The surface the binder came to cover was a stretch of β-sheet, with its neighboring loops, on the single-stranded DNA-binding protein from Mycoplasmatota. The binder was a 63-residue miniprotein with two helices. Every structure and effect described here came from computation, and although plausible, none has been verified by experiment.

Target sequence: MFNSVILIGRTVDDLKLITTETGLKTCRMTLACQRAFKNQETGEYETDFIPIQLWQVVAEAASQNVKKGSTVAVKARLVSRLVEAEGIKLRNIEVVGERVIFINLKSEENE

Starting binder sequence: NHELKEMKERIMLAIRRILATIAFAIMDKIDEEVPSPKERKRLHKLVEKKVNEKAEKFQKALQ

Structure prediction before any mutation:
């Protein structure tokens, strides 16, 4: 069995590290990931906003080093979760980050 | 021109995808083989640095 996702994108917000009741550290990181092809009606590239959940040392390291607008690569896994809203149970997909690295882009705009 | 710039950006995105994939594979191997948490952390940072240096090299070569 195999479950792996690689994402490259730009963070939309600073990260907030929180601690759960059981003492686990976590933070949520949302990446703006531009699609590889244009929308045929507008002629523009669209962006997917992908929320990623980070845990423990990965969350701690990301919260200390990642700022709004950072470009990062993430190795993640997909997790199926049962969520309940207003009495309705739905199976949802969540992205859990396993590694986060900076993609330090020295673009032409920095020169 | 516009087409040339867009092509270079697509090529660079493909290069970054490959480099990130390689970096994660190397980090997985480091975690398997290196018992010291301190040394694992050091080697992870080294891999990240080298990947970014390689990406910059490709960027300059495409200009």
């Amino acid at each position: 069995m195999f479950n792996s996702v690689i994402l490259i994108g730009r963070t939309v917000d600073d990260l907030k590290l929180i601690t759960t009741e059981t003492g686990l550290k976590t933070c949520r990181m949302t990446l703006a990931c531009q699609r590889a092809f244009k929308n045929q009606e507008t002629g523009e590239y669209e962006t997917d906003f992908i929320p990623i959940q980070l845990w423990q040392v990965v969350a701690e390291a990301a919260s200390q080093n990642v700022k709004k607008g950072s470009t990062v690569a993430v190795k993640a896994r997909l997790v199926s979760r049962l969520v309940e809203a207003e009495g309705i149970k739905l199976r949802n997909i969540e992205v859990v980050g396993e590694r986060v690295i900076f993609i330090n882009l020295k673009s032409e705009e920095n020169e | 021109n516009h087409e040339l710039k867009e092509m270079k950006e697509r090529i660079m995105l493909a290069i970054r995808r490959i480099l990130a994939t390689i970096a994660f594979a190397i980090m997985d191997k480091i975690d398997e083989e290196v018992p010291s948490p301190k040394e694992r952390k050091r080697l992870h940072k080294l891999v990240e640095k080298k990947v970014n240096e390689k990406a910059e090299k490709f960027q300059k070569a495409l200009q």

The starting design, which could not be placed reliably on the target, served as the first baseline. Each design was made from the baseline, meaning the best so far, and compared with it. All edits were to the binder.

Changing glutamine 59 to arginine, in helix 2, made no appreciable difference in silico. The arginine only grazed the target's Ser107 and Glu111, apparently too little to anchor the binder. The starting sequence remained the baseline.

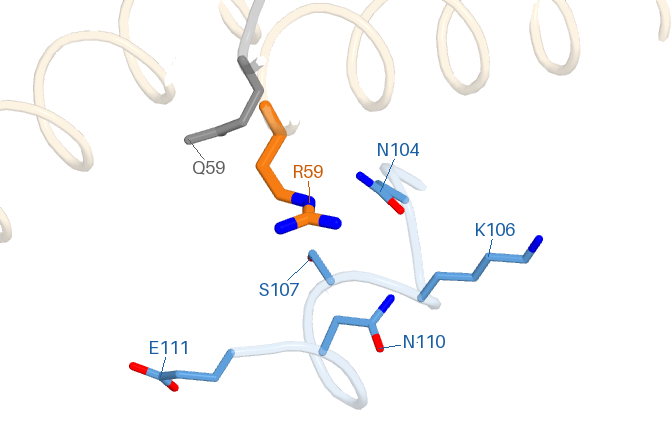
Glutamine 59 to arginine near the target's Lys106, Ser107 and Glu111, with the old side chain in gray, the new one in orange and target residues in blue. Each close-up shows one of several predicted models, with close polar atoms joined by dashes; some don't hold up in repeat predictions, and the text doesn't count them.

The next design changed arginine 16 to tryptophan and arginine 17 to leucine, and was predicted to bind far more tightly. Helix 1 now had a defined seat, with Trp16 against the target's Ile103 and Leu17 against its Ile8. Trading charged side chains for nonpolar ones probably suited these isoleucines, though the edits could not be credited separately. This became the baseline.

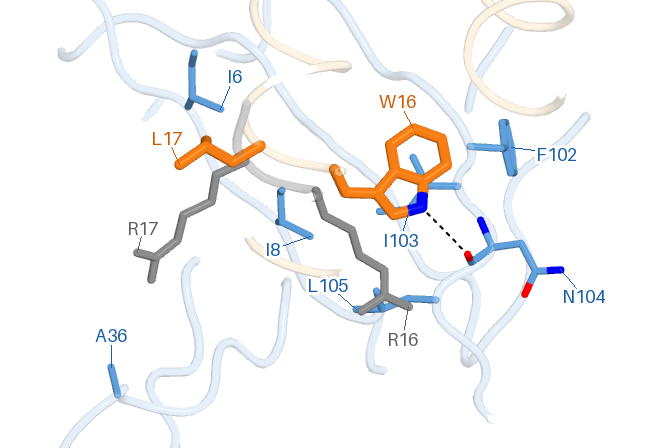
Arginine 16 to tryptophan and arginine 17 to leucine, with the target's Ile6, Ile8 and Ile103.

Reverting leucine 17 to arginine, together with histidine 44 to phenylalanine in helix 2, left predicted binding about the same. Arg17 only brushed the target's Ile8, position 44 stayed at the fringe of its Arg99, and the binder's Glu48 lost a backbone hydrogen bond to Phe102. This tolerance hinted that position 16 had mattered more in the earlier gain. Neither edit was kept.

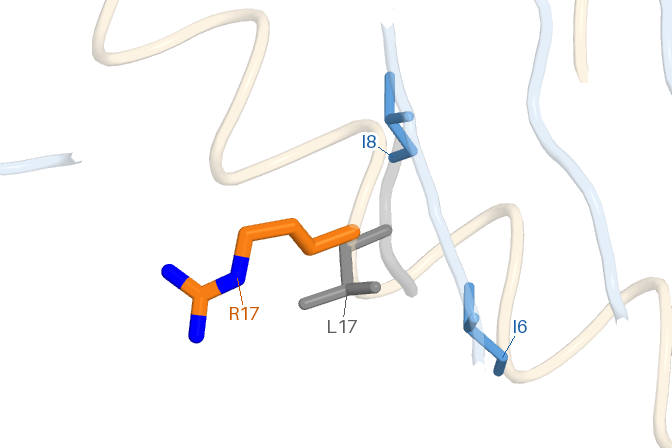
Leucine 17 to arginine beside the target's Ile6 and Ile8.

With lysine 5 to tyrosine and glutamate 9 to methionine, the design performed much like the baseline in silico. Neither position, early in helix 1, held a lasting contact with the target before or after. A new salt bridge from the binder's Glu56 to the target's Lys106 brought no evident benefit, and the baseline stood.

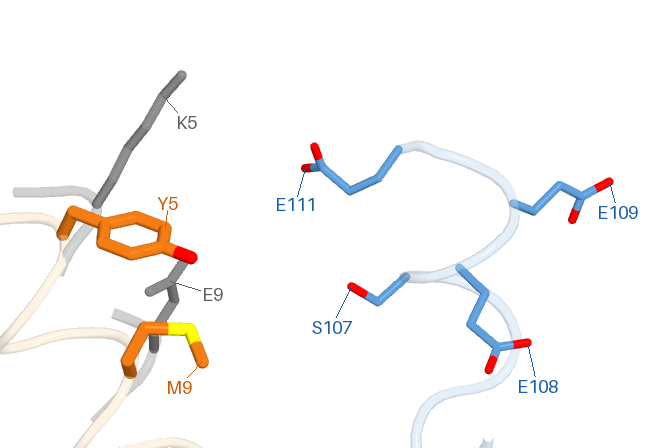
Lysine 5 to tyrosine and glutamate 9 to methionine, with the target's Ser107, Glu108, Glu109 and Glu111.

Aspartate 28 to glutamate, combined with aspartate 31 to phenylalanine, was predicted to destabilize the complex severely. In the baseline, Asp28 formed salt bridges with the target's Lys75 and Arg99, and Asp31 with Arg99. The variant had no reliable placement. Lengthening one acid and removing the other plausibly spoiled the fit to this basic patch, so the aspartates stayed.

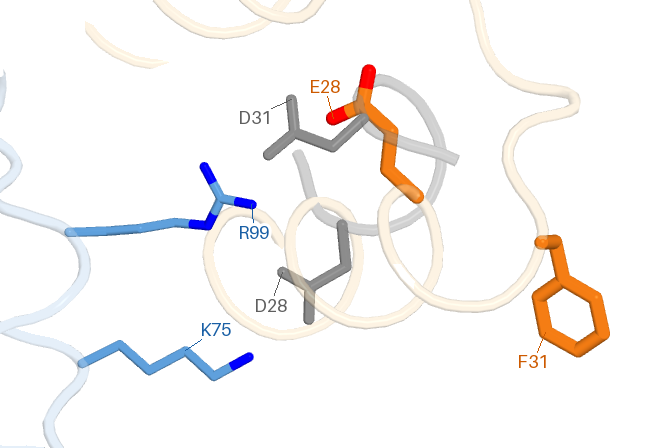
Aspartate 28 to glutamate and aspartate 31 to phenylalanine, overlaid on the baseline's pose beside the target's Lys75 and Arg99.

Glutamate 9 to phenylalanine and phenylalanine 24 to alanine together had little effect on predicted stability. Phe24, midway along helix 1, had lain across the target's Ile6, Ala73, Val74, Lys75, Arg99 and Ile101, whereas alanine reached only Lys75 and Arg99. The binder's Leu13 and Thr21 also lost packing, and Asp28 its bridge to Lys75. Phe9 newly met the target's Leu105 and may have compensated, but the contacts did not readily explain so mild a result. The baseline was retained.

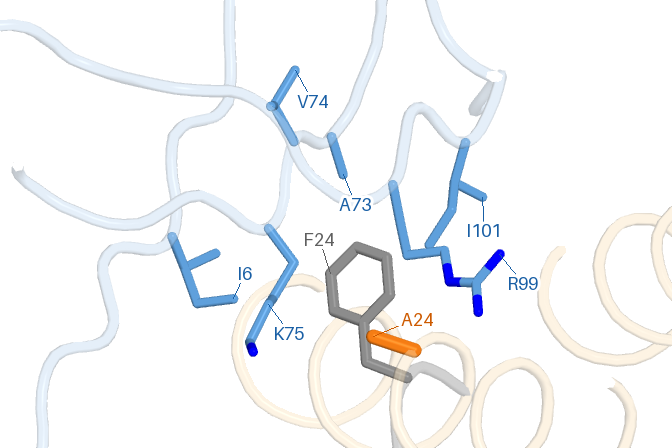
Phenylalanine 24 to alanine among the target's Ile6, Ala73, Val74, Lys75, Arg99 and Ile101.

A design carrying phenylalanine 24 to leucine and glutamate 48 to methionine underperformed badly in silico. Leucine fell short of the target's Ala73 and Val74. Met48 still rested on the target's Ile101 but could not reproduce glutamate's hydrogen bond to the Phe102 backbone, and the binder's Asn52 lost its bond there too. Both helices seemed to have loosened their hold, despite added packing between Asp28 and the target's Lys75. The pair was dropped.

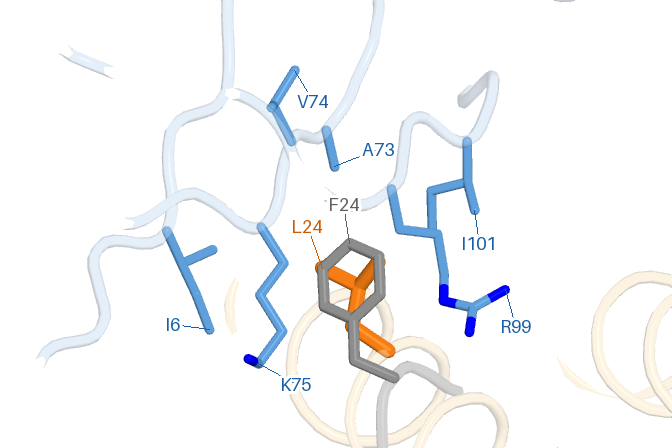
Phenylalanine 24 to leucine, with the target's Ile6, Ala73, Val74 and Ile101.

When lysine 5 to serine accompanied phenylalanine 24 to leucine, the binder was predicted to bind much more weakly. It no longer had a dependable position on the target. Since Lys5 had made no persistent contact, suspicion fell on Leu24. Lost bulk alone was an inadequate explanation, however, because alanine had been tolerated there alongside Phe9. The baseline did not change.

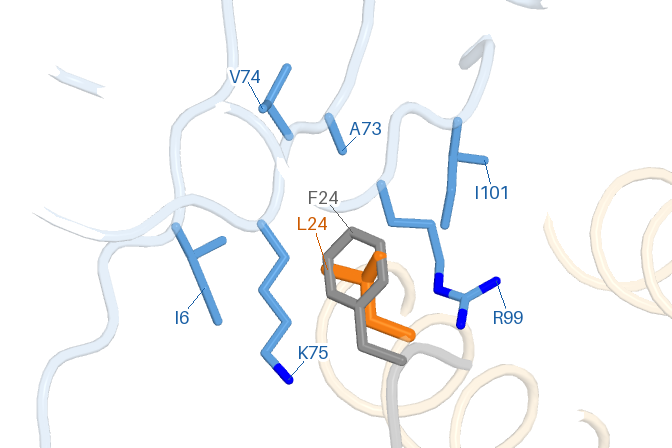
Phenylalanine 24 to leucine near the target's Ala73, Lys75, Arg99 and Ile101.

Alanine 20 to serine with glutamine 59 to asparagine strongly destabilized the predicted complex. Ala20 had just reached the target's Ala73, and serine put a hydroxyl in light contact with the nonpolar Ile8, Ala73 and Ile101. The shorter Asn59 lost glutamine's hydrogen bond to the target's Lys106 backbone. Either change could have been costly, and both were discarded.

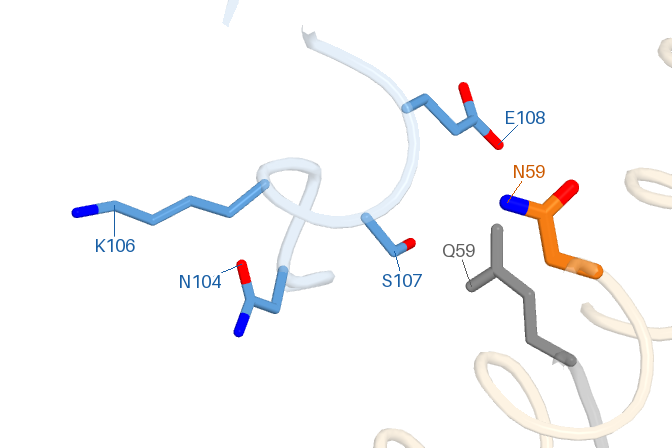
Glutamine 59 to asparagine near the target's Asn104, Lys106 and Ser107.

Leucine 17 to phenylalanine plus methionine 27 to phenylalanine gave weaker predicted binding. Position 17 switched from the target's Ile8 to Ile6. Phe27 lay against the target's Arg99 and Ile101 as methionine had, but the hydrogen bond from its backbone to Arg99 disappeared. The rigid rings may have shifted helix 1, and they were not carried forward.

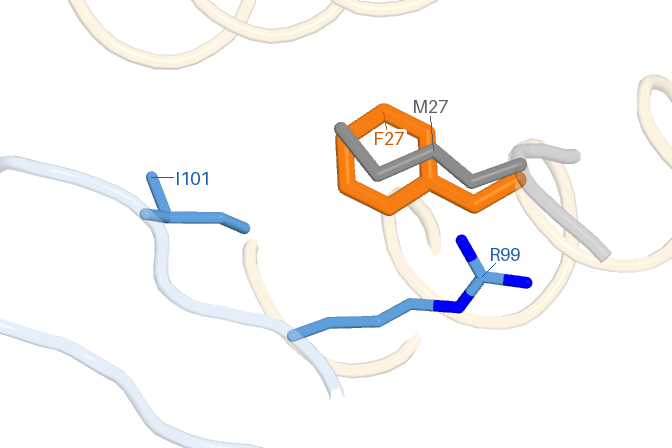
Methionine 27 to phenylalanine beside the target's Arg99 and Ile101.

The design with aspartate 28 to leucine and glutamate 48 to aspartate underperformed the baseline by a wide margin in silico. No trustworthy arrangement emerged. Leucine could not form salt bridges with the target's Lys75 and Arg99, and the shorter acid at 48 may have failed to reach its Phe102 backbone. The baseline held.

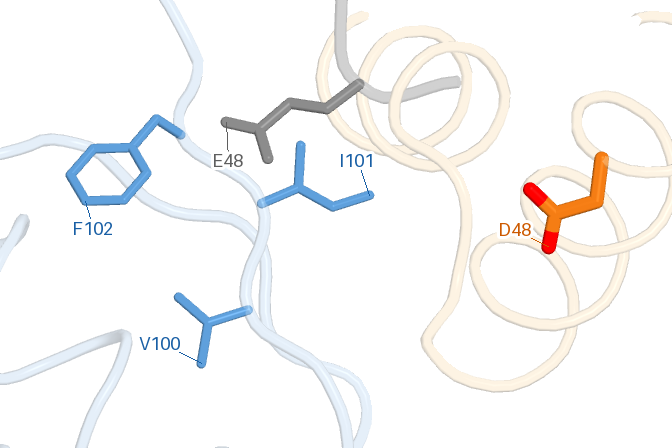
Glutamate 48 to aspartate, superposed on the baseline's pose with the target's Val100, Ile101 and Phe102.

Tryptophan 16 to leucine and glutamine 59 to arginine were together predicted to stabilize the complex greatly. Leu16 kept the contact with the target's Ile103. Arg59 preserved the hydrogen bond to the Lys106 backbone and also laid its long side chain against Leu105 and Lys106. The binder's Met12 now met Leu105, and its Glu56 bonded to the Lys106 backbone. A smaller residue at 16 may have let the helices settle closer, while Arg59, ineffective at the start, now had a seated binder to work from. Their shares were unresolved, and both entered the baseline.

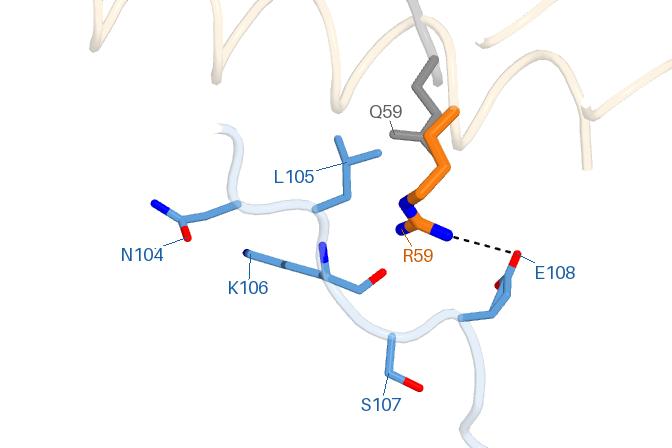
Glutamine 59 to arginine alongside the target's Asn104, Leu105 and Lys106.

Leucine 16 to phenylalanine, paired with phenylalanine 24 to tyrosine, was predicted to bind far more weakly. Locally it looked productive: Phe16 reached the target's Ile8 as well as Ile103, Tyr24 hydrogen-bonded to the Ala73 and Val74 backbone, and the binder's Arg10 to that of Arg35. But Met12 left the target's Leu105, and Glu56 and Arg59 lost their bonds to its Lys106. Those losses fitted the idea that a ring at 16 held this end away, although Tyr24 could also have been responsible. The baseline was unchanged.

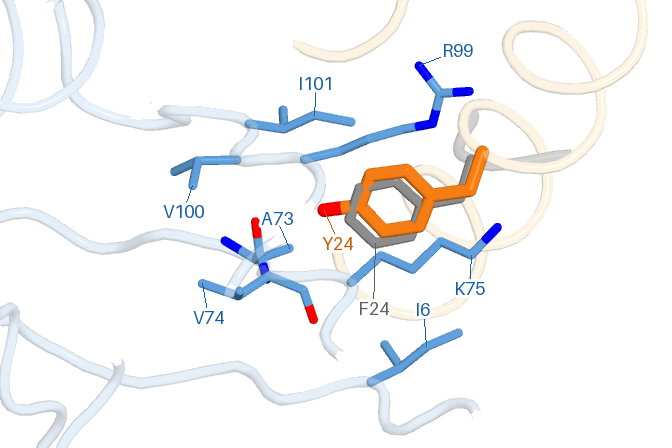
Phenylalanine 24 to tyrosine, with the target's Ala73, Val74, Lys75 and Ile101.

On its own, leucine 13 to tryptophan outperformed the baseline in silico. Leucine had touched only the target's Ile8, while the broad indole also covered its Gly9, Arg10 and Thr71, probably exploiting the room over the glycine. The binder's Arg10 gained a hydrogen bond to the target's Arg35 backbone, Leu16 reached Ile8, and the Met27 backbone bonded to Arg99. Arg59 gave up its bond to the target's Lys106, but the design became the baseline.

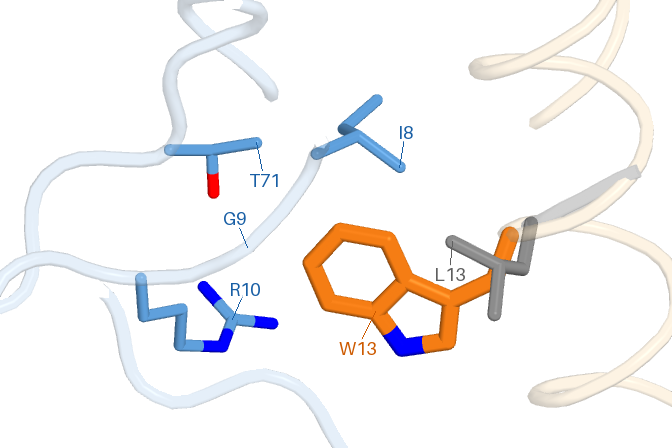
Leucine 13 to tryptophan over the target's Ile8, Gly9, Arg10 and Thr71.

Glutamate 56 to glutamine was essentially neutral for predicted binding. The amide kept the hydrogen bond to the target's Lys106 backbone, suggesting that charge was dispensable here. Packing against Lys106 and the bond from the binder's Met27 to Arg99 lapsed without evident cost. Glu56 stayed.

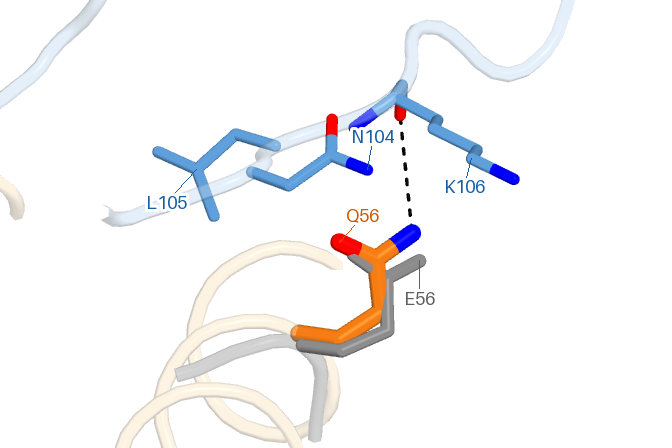
Glutamate 56 to glutamine near the target's Asn104, Leu105 and Lys106.

Alanine 20 to isoleucine with aspartate 28 to tryptophan was predicted to destabilize the complex heavily. The binder could no longer be placed with any certainty. Tryptophan removed the acid facing the target's Lys75 and Arg99, and isoleucine may have crowded the space beside its Ala73 and Ile101. Neither edit was adopted.

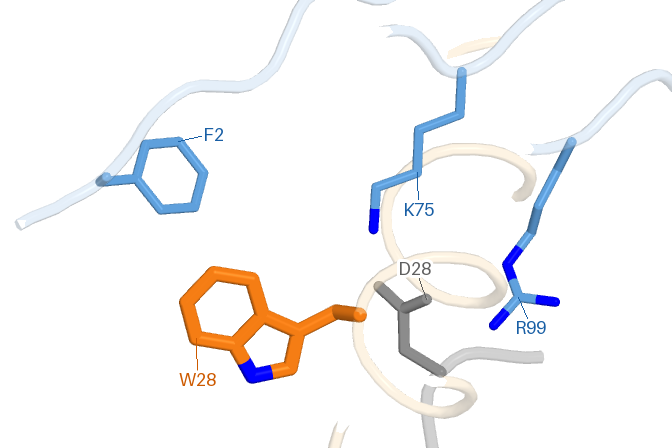
Aspartate 28 to tryptophan, laid onto the baseline's pose with the target's Phe2, Lys75 and Arg99.

After glutamate 6 to valine, the design was about level with the baseline in silico. Glutamate had only skimmed the target's Lys38 and Tyr45, and valine skimmed Tyr45 alone, as befitted a peripheral position. The edit was not kept.

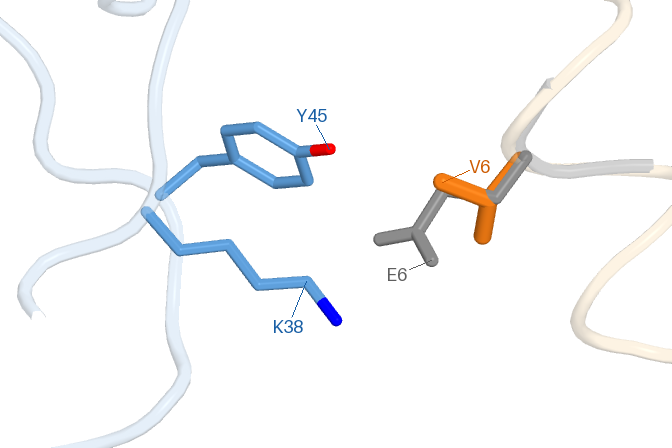
Glutamate 6 to valine near the target's Lys38 and Tyr45.

The best design overall was therefore the one that introduced Trp13, and it also carried Leu16, Leu17 and Arg59. It far outperformed the start in silico, with a confidently modelled interface.

Final binder sequence: NHELKEMKERIMWAILLILATIAFAIMDKIDEEVPSPKERKRLHKLVEKKVNEKAEKFRKALQ

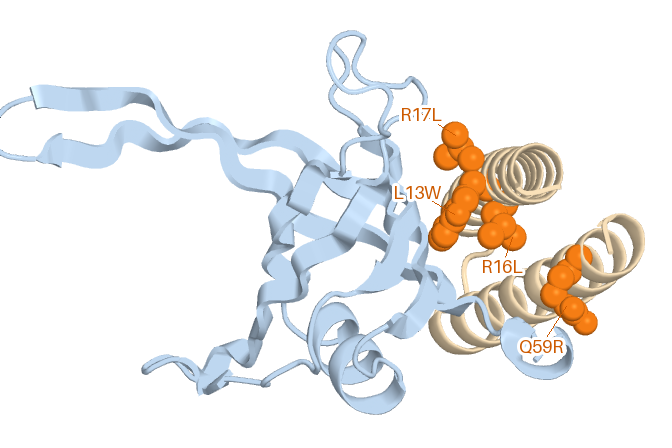
The final complex, with the target in pale blue, the binder in pale orange and side chains differing from the start as orange spheres.

Taken together, the predictions favored a nonpolar face on helix 1 against the target's Ile6, Ile8, Ile101, Ile103 and Leu105. The best-supported single choice was Trp13, spread over the target's Ile8 to Arg10 and Thr71. Beside it they favored leucine at 16, a small Ala20, Phe24 and a flexible Met27, while position 17 appeared more forgiving.

Around that core, the predictions favored Asp28 and Asp31 facing the target's Lys75 and Arg99. On helix 2 they favored polar side chains able to reach the target's backbone from Phe102 to Lys106, namely Glu48, Asn52 and glutamate or glutamine at 56, with the long Arg59 against Leu105. They argued against replacing Asp28, Glu48 or Ala20, putting leucine or tyrosine at 24, or restoring a ring at 16, though all those warnings came from paired edits. Changes at the binder's peripheral positions 5, 6 and 44 offered no predicted gain.